Redesigning an antibody Fv against the Buchnera aphidicola ribonuclease P protein

The target is the protein component of ribonuclease P from Buchnera aphidicola: MIFENSNSLVKNTFSLQKKKKIINLVEFDYVFQQPKIVKNLYFTLFSRKNFLNYSRLGILVNKKNIKYAYCRNYIKRIIKEKFRIYQHQLLFLDFIIVVKKIIVFKKKKFIKNLEELWFFSYNFLLD

The starting Fv, with VH and VL each numbered sequentially: VH: QVQLQQPGAELVKPGASVKLSCKASGYTFTKYLMHWVKQRPGHGLEWIGEIDPYFDEANYNEKIQKKATLTADKSSSTAFMQLSSLTSEDSAVYYCARDDRQGELLVWGAGTTVTVSS VL: DILLTQSPAILSVSPGERVSFSCRASQSIYFFLHWYQQRTNGSPRLLIKYATQLQSGIPSRFSGSGSGTDFTLSINSVESEDIANYYCQQDLNSPLTFGSGTKLEIK

A model of the two together, with the target as the first chain:
């Protein structure tokens, strides 16, 4: 299976299924009750073990941190895309990503910071 | 053991610049953010900014903008803060502190006392 | 910026007494609050992380409570080595901010 942004069929194969999204208060409260927390310049990642055979993802982008809606939506798409690519390596974990204030946005640095954060958090939880 | 080594004192003239060092040991320098905190008598603790040594990328307190520049040297495991255009209000103790990637400041240097005198 | 207001500025107690330090945030910071001790001529020392979690190596006489906007650090039996300034700090939003501190004195 190749991870590419090519056509709608390939995108649907790697789409983020609705059941894998954290969107309601109960799901957020679950993670926030006993989270493991990892931070870098761009993100705060909250994680907690779940009892599912898949990972779930919540994304919080505050207007106070990212002023423009088109920027917030673009950031959410990037985070969702990377989660879809890595979701099978992150089993049994619920994640909530809070996006911090970003003064200068550079996509490559943003993605590297996101990947570093997720893999650090995963290794931190295994410890 | 994890340590952050800072020089004890720096005496500088008004209008000059100073480059403060923070040498890390006992851990992988590039895996953790380094923070800088200013402490003046009567003003408590004030966060200056943070640097990611892996990317050599910094984030600053916007209220203290244009005073400090944060850099890192991976080869020497040393973080630096350059303070420019010094005035008497810059006389303070300056700490480096490493976060544990969890937001708290766990390991602190002993601090560098900067004295700006004419 | 999130303002942290600590009260009182000075606490003066006898050895063995229980003491409590107050920190109030200008907006909800959930549990993103940390407590530090700073002895004279020393660096800050982390005591409590995330409002309630005792840092490894810190005596069990220290405890933290609260969430949202109101937080408390407590020492259930003050010892002479506890003479210090105590600061709260939030890391929910940049810039990171500290409270003004509370000085603990022993009679």
């Amino acid at each position: 299976m190749i991870f590419e942004n090519s056509n709608s069929l390939v995108k649907n194969t790697f789409s983020l299924q609705k059941k894998k999204k954290i969107i309601n208060l109960v799901e957020f409260d679950y993670v926030f009750q006993q989270p493991k927390i990892v931070k870098n310049l761009y993100f705060t990642l909250f994680s907690r073990k779940n009892f599912l055979n898949y990972s779930r993802l919540g994304i919080l982008v505050n207007k106070k941190n990212i002023k423009y809606a088109y920027c917030r939506n673009y950031i959410k798409r990037i985070i969702k895309e990377k989660f879809r690519i890595y979701q099978h390596q992150l089993l049994f974990l619920d994640f909530i990503i809070v996006v911090k204030k970003i003064i200068v946005f550079k996509k490559k640095k943003f993605i590297k910071n996101l990947e570093e954060l997720w893999f650090f958090s995963y290794n931190f939880l295994l410890d | 053991q994890v340590q952050l080594q800072q020089p004890g004192a720096e005496l500088v003239k008004p209008g000059a610049s100073v480059k403060l060092s923070c040498k890390a040991s006992g851990y992988t320098f590039t895996k953790y953010l380094m923070h800088w905190v200013k402490q003046r008598p009567g003003h408590g603790l004030e966060w200056i900014g943070e640097i990611d040594p892996y990317f050599d990328e910094a984030n600053y307190n916007e209220k203290i903008q244009k005073k400090a520049t944060l850099t890192a040297d991976k080869s020497s495991s040393t973080a630096f803060m350059q303070l420019s255009s010094l005035t008497s209000e810059d006389s303070a103790v300056y700490y480096c502190a490493r976060d544990d990637r969890q937001g708290e400041l766990l390991v602190w240097g002993a601090g560098t006392t900067v004295t700006v005198s004419s | 910026d999130i303002l942290l207001t600590q009260s009182p500025a000075i606490l003066s107690v006898s050895p063995g007494e229980r003491v409590s330090f107050s920190c109030r945030a200008s907006q909800s910071i959930y549990f993103f609050l940390h407590w530090y001790q700073q002895r004279t001529n020393g660096s800050p020392r982390l005591l409590i992380k995330y409002a309630t979690q005792l840092q490894s190596g810190i005596p069990s006489r220290f405890s933290g409570s609260g969430s949202g906007t109101d937080f408390t650090l407590s020492i259930n039996s003050v010892e002479s080595e506890d003479i210090a300034n105590y600061y709260c700090q939030q890391d929910l939003n940049s810039p990171l901010t500290f409270g003004s501190g509370t000085k603990l004195e022993i009679k």

Every structure here is computed, and every verdict on binding comes from a prediction rather than a measurement.

1. The first change is VH Q102→D, in CDR-H3. The starting Fv cannot be placed reliably on the target, so the glutamine has no known partners. The calculation disfavors the variant. Its position on the target is also uncertain, leaving no contacts to explain the result, and the starting sequence remains the working design.

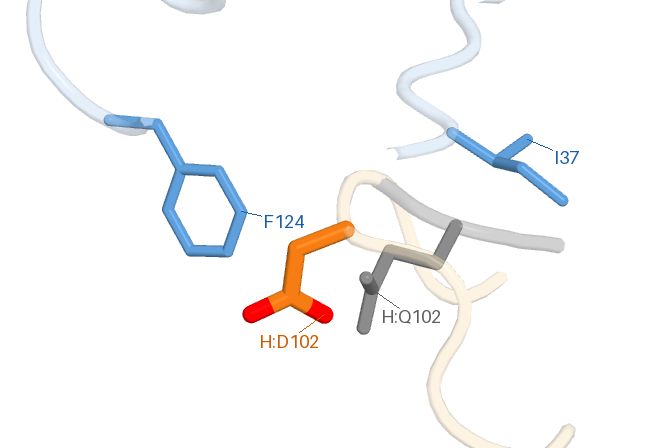
VH Q102→D, with the old side chain in gray, the new one in orange, and target I37 and F124 in blue. Dashes in these pictures mark polar contacts in a single prediction; only those that persist from model to model count as bonds in the text.

2. VH R101→Y replaces the neighboring arginine, whose contacts are likewise unknown, with a neutral aromatic ring. Predicted affinity falls. The model still offers no dependable binding mode, so it cannot show whether the missing charge or the added ring is responsible.

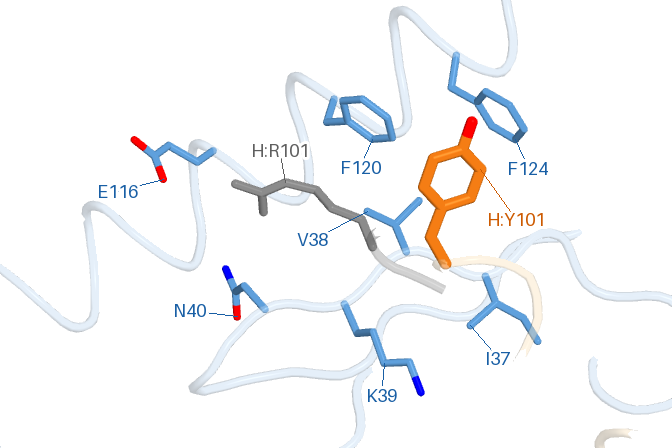
VH R101→Y, shown with target K39, E116 and F120.

3. In CDR-H2, VH E57→S trades a long acidic side chain, as yet without assignable partners, for a small hydroxyl. This is predicted to impair binding. The serine variant has no settled placement either, so the cause stays open and the glutamate is kept.

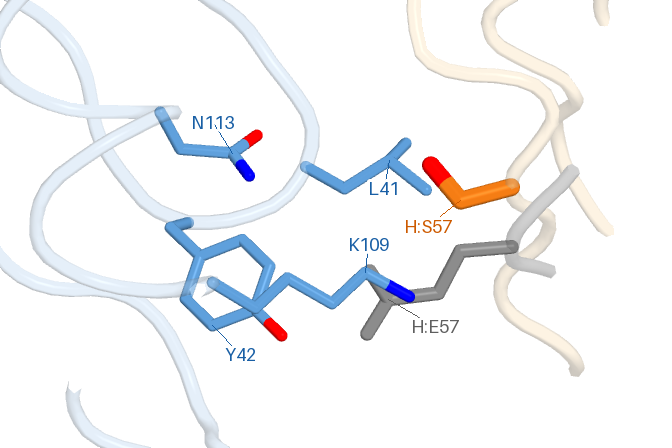
VH E57→S beside target L41, Y42, K109 and N113.

4. VL L92→F puts a larger, aromatic hydrophobe into CDR-L3, where the leucine's contacts are undefined. The change is predicted to improve binding and enters the working design. The Fv now takes up a definable position, although F92 itself makes no consistent contact with the target. It may help by shaping the loop, but the contacts do not establish that.

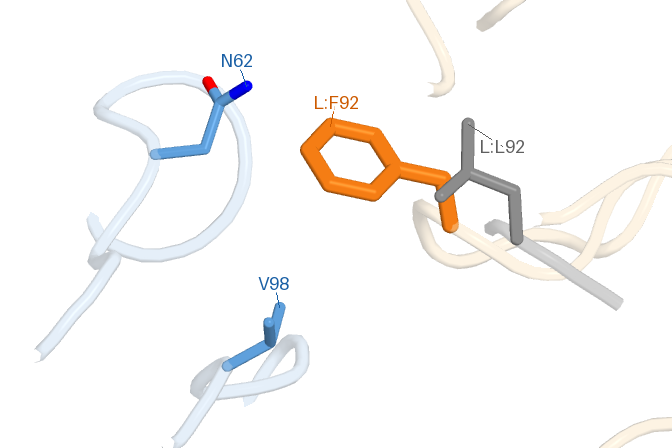
VL L92→F with target N62 and V98.

5. Next door, VL N93→K adds a positive charge where the asparagine only brushes target N62 and N65. Predicted affinity falls sharply, and the change is dropped. With lysine, the model no longer settles on a binding mode. Target K64 lies between those two asparagines in the sequence, so repulsion between the lysines is a plausible cause.

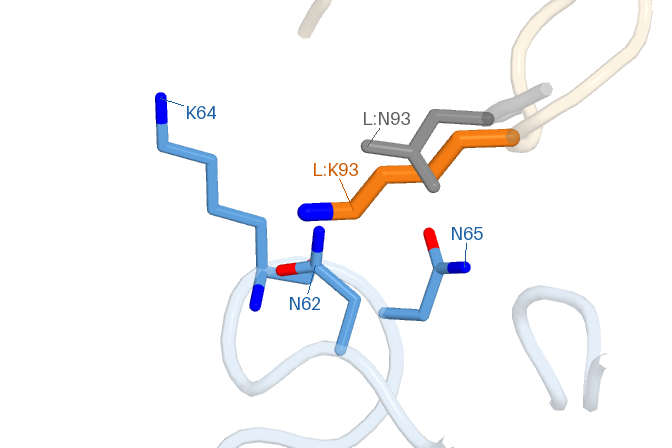
VL N93→K, overlaid in one pose with target N62, K64 and N65.

6. This variant combines VH Q102→E + VL F31→R. The glutamine grazes target I37, K39 and F124, while the CDR-L1 phenylalanine rests against target F32. The pair is favored by the calculation, and both changes are carried forward. VH E102 keeps the same marginal contacts, and VL R31 gives up the aromatic packing to lie lightly against target Q33 and Q34. A long polar side chain may suit those glutamines, but such faint contacts explain little, and neither change can be credited alone.

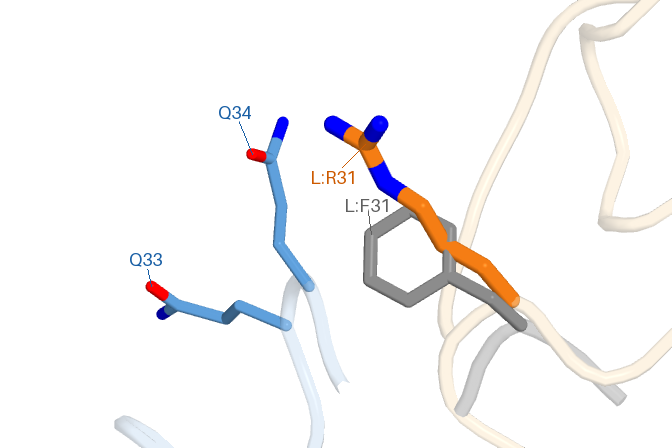
VL F31→R, overlaid in one pose with target Q33 and Q34.

7. VH L33→A + VH D52→H alters two residues that meet the same target loop. L33, in CDR-H1, lies against target N40 and L41, and D52, in CDR-H2, also contacts L41. Together the changes are predicted to diminish binding severely. The variant cannot be positioned with any confidence. Alanine probably removes part of the surface cradling target L41, and the bulkier histidine may crowd what remains, though their effects cannot be separated.

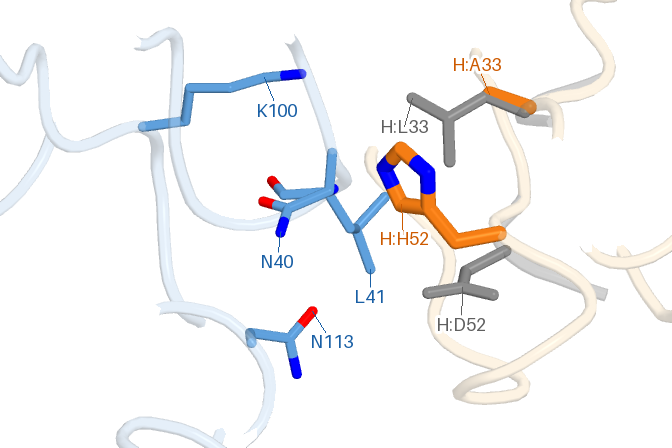
VH L33→A + VH D52→H, overlaid in one pose with target N40, L41, K100 and N113.

8. VH E57→D keeps the charge and shortens the side chain by one methylene. In the working design, the glutamate contacts target L41 and Y42, hydrogen-bonds to Y42 and forms a salt bridge with K109. The shorter acid is predicted to be harmful. It retains L41 and the salt bridge but loses Y42. Elsewhere, VL Y30 loses its hydrogen bond to target D29 and VL F32 leaves target I37, while VH E102, VL F32 and VL Y50 gain packing against target I37, V98 and F46, respectively. Since serine was also disfavored, the glutamate's reach seems to matter, and charge alone appears insufficient.

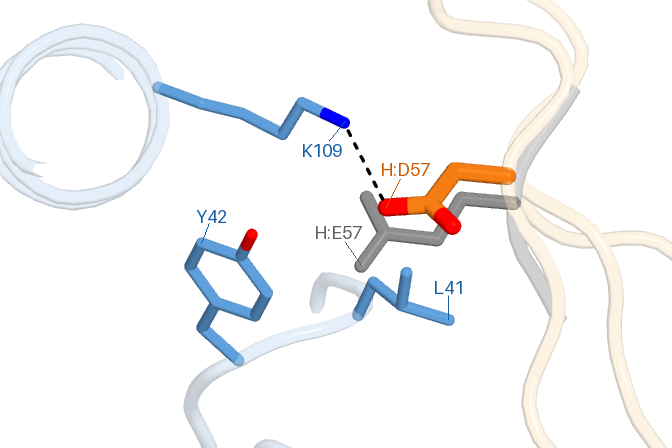
VH E57→D with target L41, Y42 and K109.

9. VL Y30→F removes the hydroxyl from a CDR-L1 tyrosine that hydrogen-bonds to target D29 and sits against target F32. Predicted affinity falls, so the tyrosine stays. Phenylalanine preserves the ring contact but cannot make the hydrogen bond, which suggests that the hydroxyl makes a contribution of its own.

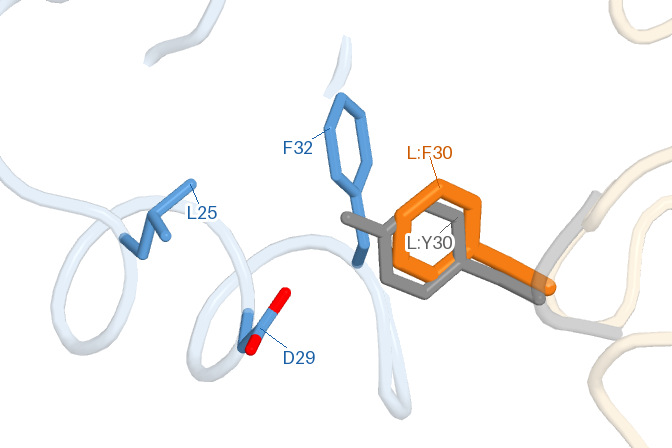
VL Y30→F next to target L25, D29 and F32.

10. VH N59→W introduces a large ring into CDR-H2, where the asparagine touches target L41 and hydrogen-bonds to the backbone of target K101. The calculation disfavors it. Tryptophan spreads across target L41, Y42, K101 and I102, but the backbone hydrogen bond is gone. Broader contact apparently does not make up for a small amide in a suitable orientation.

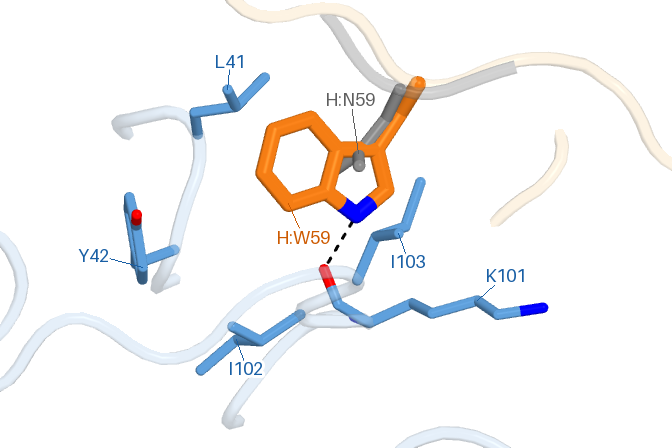
VH N59→W among target L41, Y42, K101 and I102.

11. VH R101→Y comes up again, now in a background where the arginine's contacts are visible. Its backbone hydrogen-bonds to the backbone of target K39, and it forms a salt bridge with target E116 and leans on F120. The change is predicted to impair binding greatly, and no reliable placement survives. Tyrosine could in principle keep the backbone bond and some packing, but it cannot supply the charge. Its rejection in both backgrounds suggests a need for arginine's long, positive side chain.

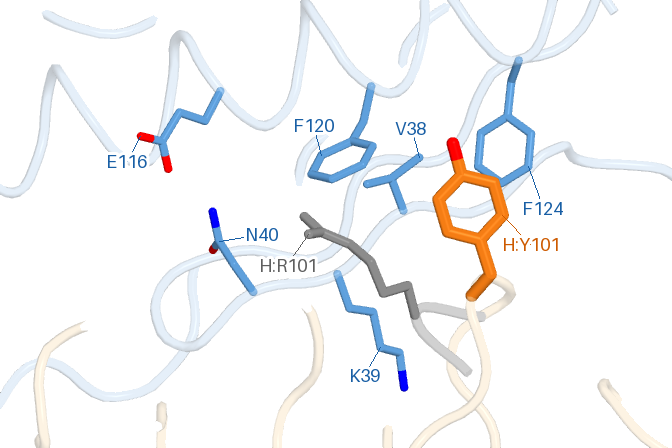
VH R101→Y with target V38, K39, N40, E116 and F120.

12. VL N93→D changes an amide to an acid of nearly the same size, at a position that currently has no persistent target contact. Predicted affinity rises, and this becomes the working design. D93 forms a salt bridge with target K64, and the backbone of VL S94 gains a hydrogen bond to the same lysine. Alongside the large predicted loss with lysine in variant 5, this points to charge complementarity as the deciding factor.

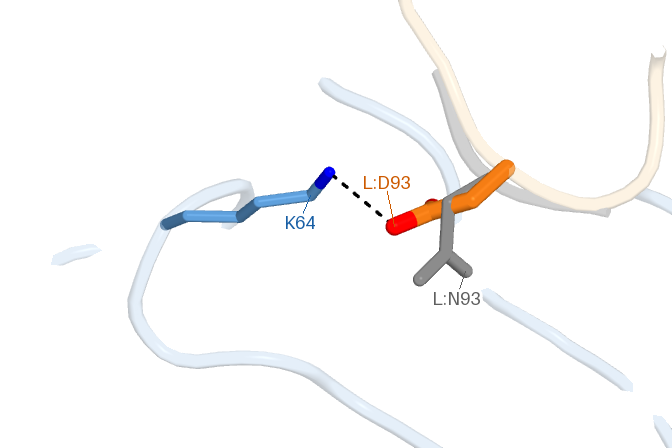
VL N93→D and target K64.

13. VH K31→E + VH Y54→K changes charges in CDR-H1 and CDR-H2. K31 has no regular partner, whereas Y54 both packs against and hydrogen-bonds to target K112. The combination is predicted to diminish binding and is set aside. K54 makes a salt bridge with target E116 in place of the K112 contacts, but E31 brings a negative charge close to that same glutamate. The repulsion, the loss of the tyrosine, or both could outweigh the new bridge.

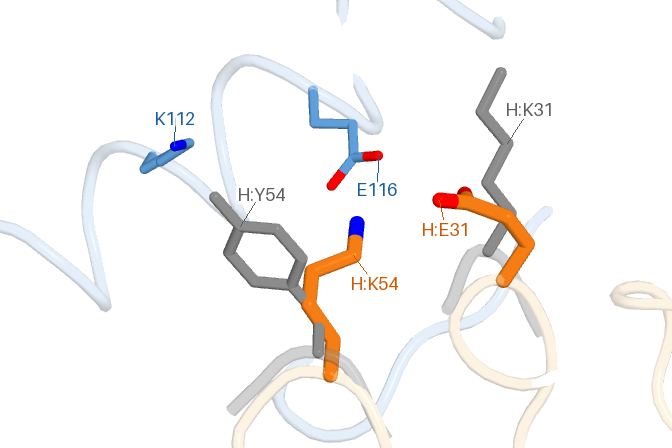
VH K31→E + VH Y54→K, shown with target K112 and E116.

14. VH E104→L puts a hydrophobic side chain in place of a CDR-H3 acid that makes no lasting contact with the target. It is predicted to boost binding and is kept. Leucine makes no lasting contact either, but VH N59 gains a hydrogen bond to the backbone of target L41. The benefit is probably indirect, perhaps through the loop's conformation or the way the Fv sits.

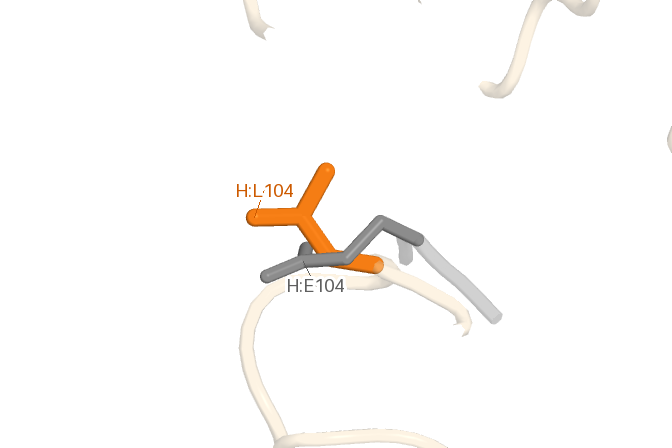
VH E104→L, with no target residue near enough to be drawn.

15. VH E102→P replaces the glutamate that only skims target I37, K39 and F124. Proline is strongly disfavored by the calculation, and the binding mode becomes uncertain. Losing such light contacts hardly explains this. More likely, proline's ring restricts the CDR-H3 backbone and disturbs the adjacent VH R101, which pairs with a target strand.

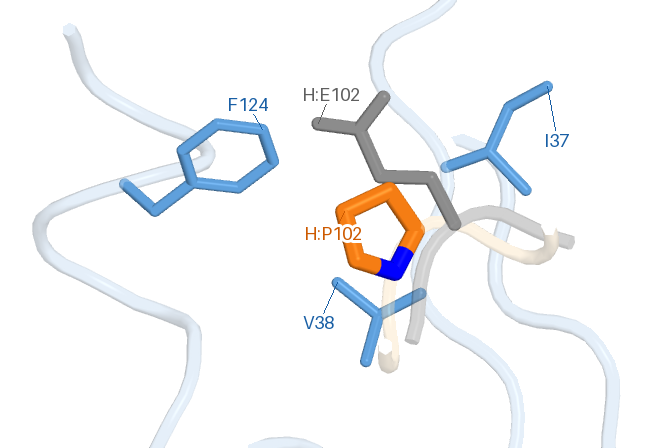
VH E102→P beside target I37, V38 and F124.

The best design overall is variant 14, carrying VH Q102→E + VH E104→L + VL F31→R + VL L92→F + VL N93→D. It is predicted to bind far better than the starting Fv, and its interface is modelled with confidence.

Its sequence is: VH: QVQLQQPGAELVKPGASVKLSCKASGYTFTKYLMHWVKQRPGHGLEWIGEIDPYFDEANYNEKIQKKATLTADKSSSTAFMQLSSLTSEDSAVYYCARDDREGLLLVWGAGTTVTVSS VL: DILLTQSPAILSVSPGERVSFSCRASQSIYRFLHWYQQRTNGSPRLLIKYATQLQSGIPSRFSGSGSGTDFTLSINSVESEDIANYYCQQDFDSPLTFGSGTKLEIK

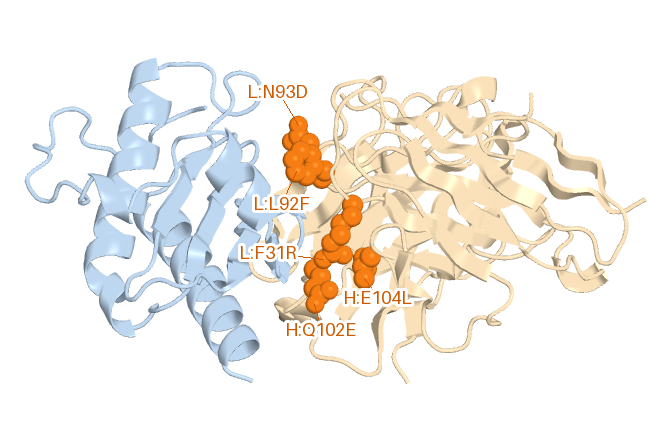
The whole final complex, with the target in pale blue, the binder in pale orange and the side chains that differ from the start as orange spheres.

Against this target, the predictions favor a close fit around the loop holding target L41 and Y42. VH L33, E50, D52, E57 and N59 all contact L41. VH 57 does best as an acid long enough to engage both target Y42 and K109, and VH 59 as a small amide that bonds to the target backbone. Nearby, the aromatic VH Y54 and F55 rest on target K112. Arginine is preferred at VH 101, where it links the target strand at K39 with the helical residues E116 and F120.

The modelled interface also pairs acids with the target's lysines: VH E50 with K100, VH E62 with K101, VL D91 with K39 and VL D93 with K64, although only the last of these positions was varied. VL aromatics supply further packing, with VL Y30 and F92 on target F32, and VL F32 and Y50 on target I37. The VL Y30 hydroxyl is worth keeping for target D29, and VL R31 reaches the backbone of target Q33.

The predictions argue against a positive charge at VL 93, proline at VH 102, tyrosine at VH 101, a shorter side chain at VH 57, and the combined alanine and histidine changes around target L41. They also favor keeping existing hydrogen bonds over trading them for extra bulk.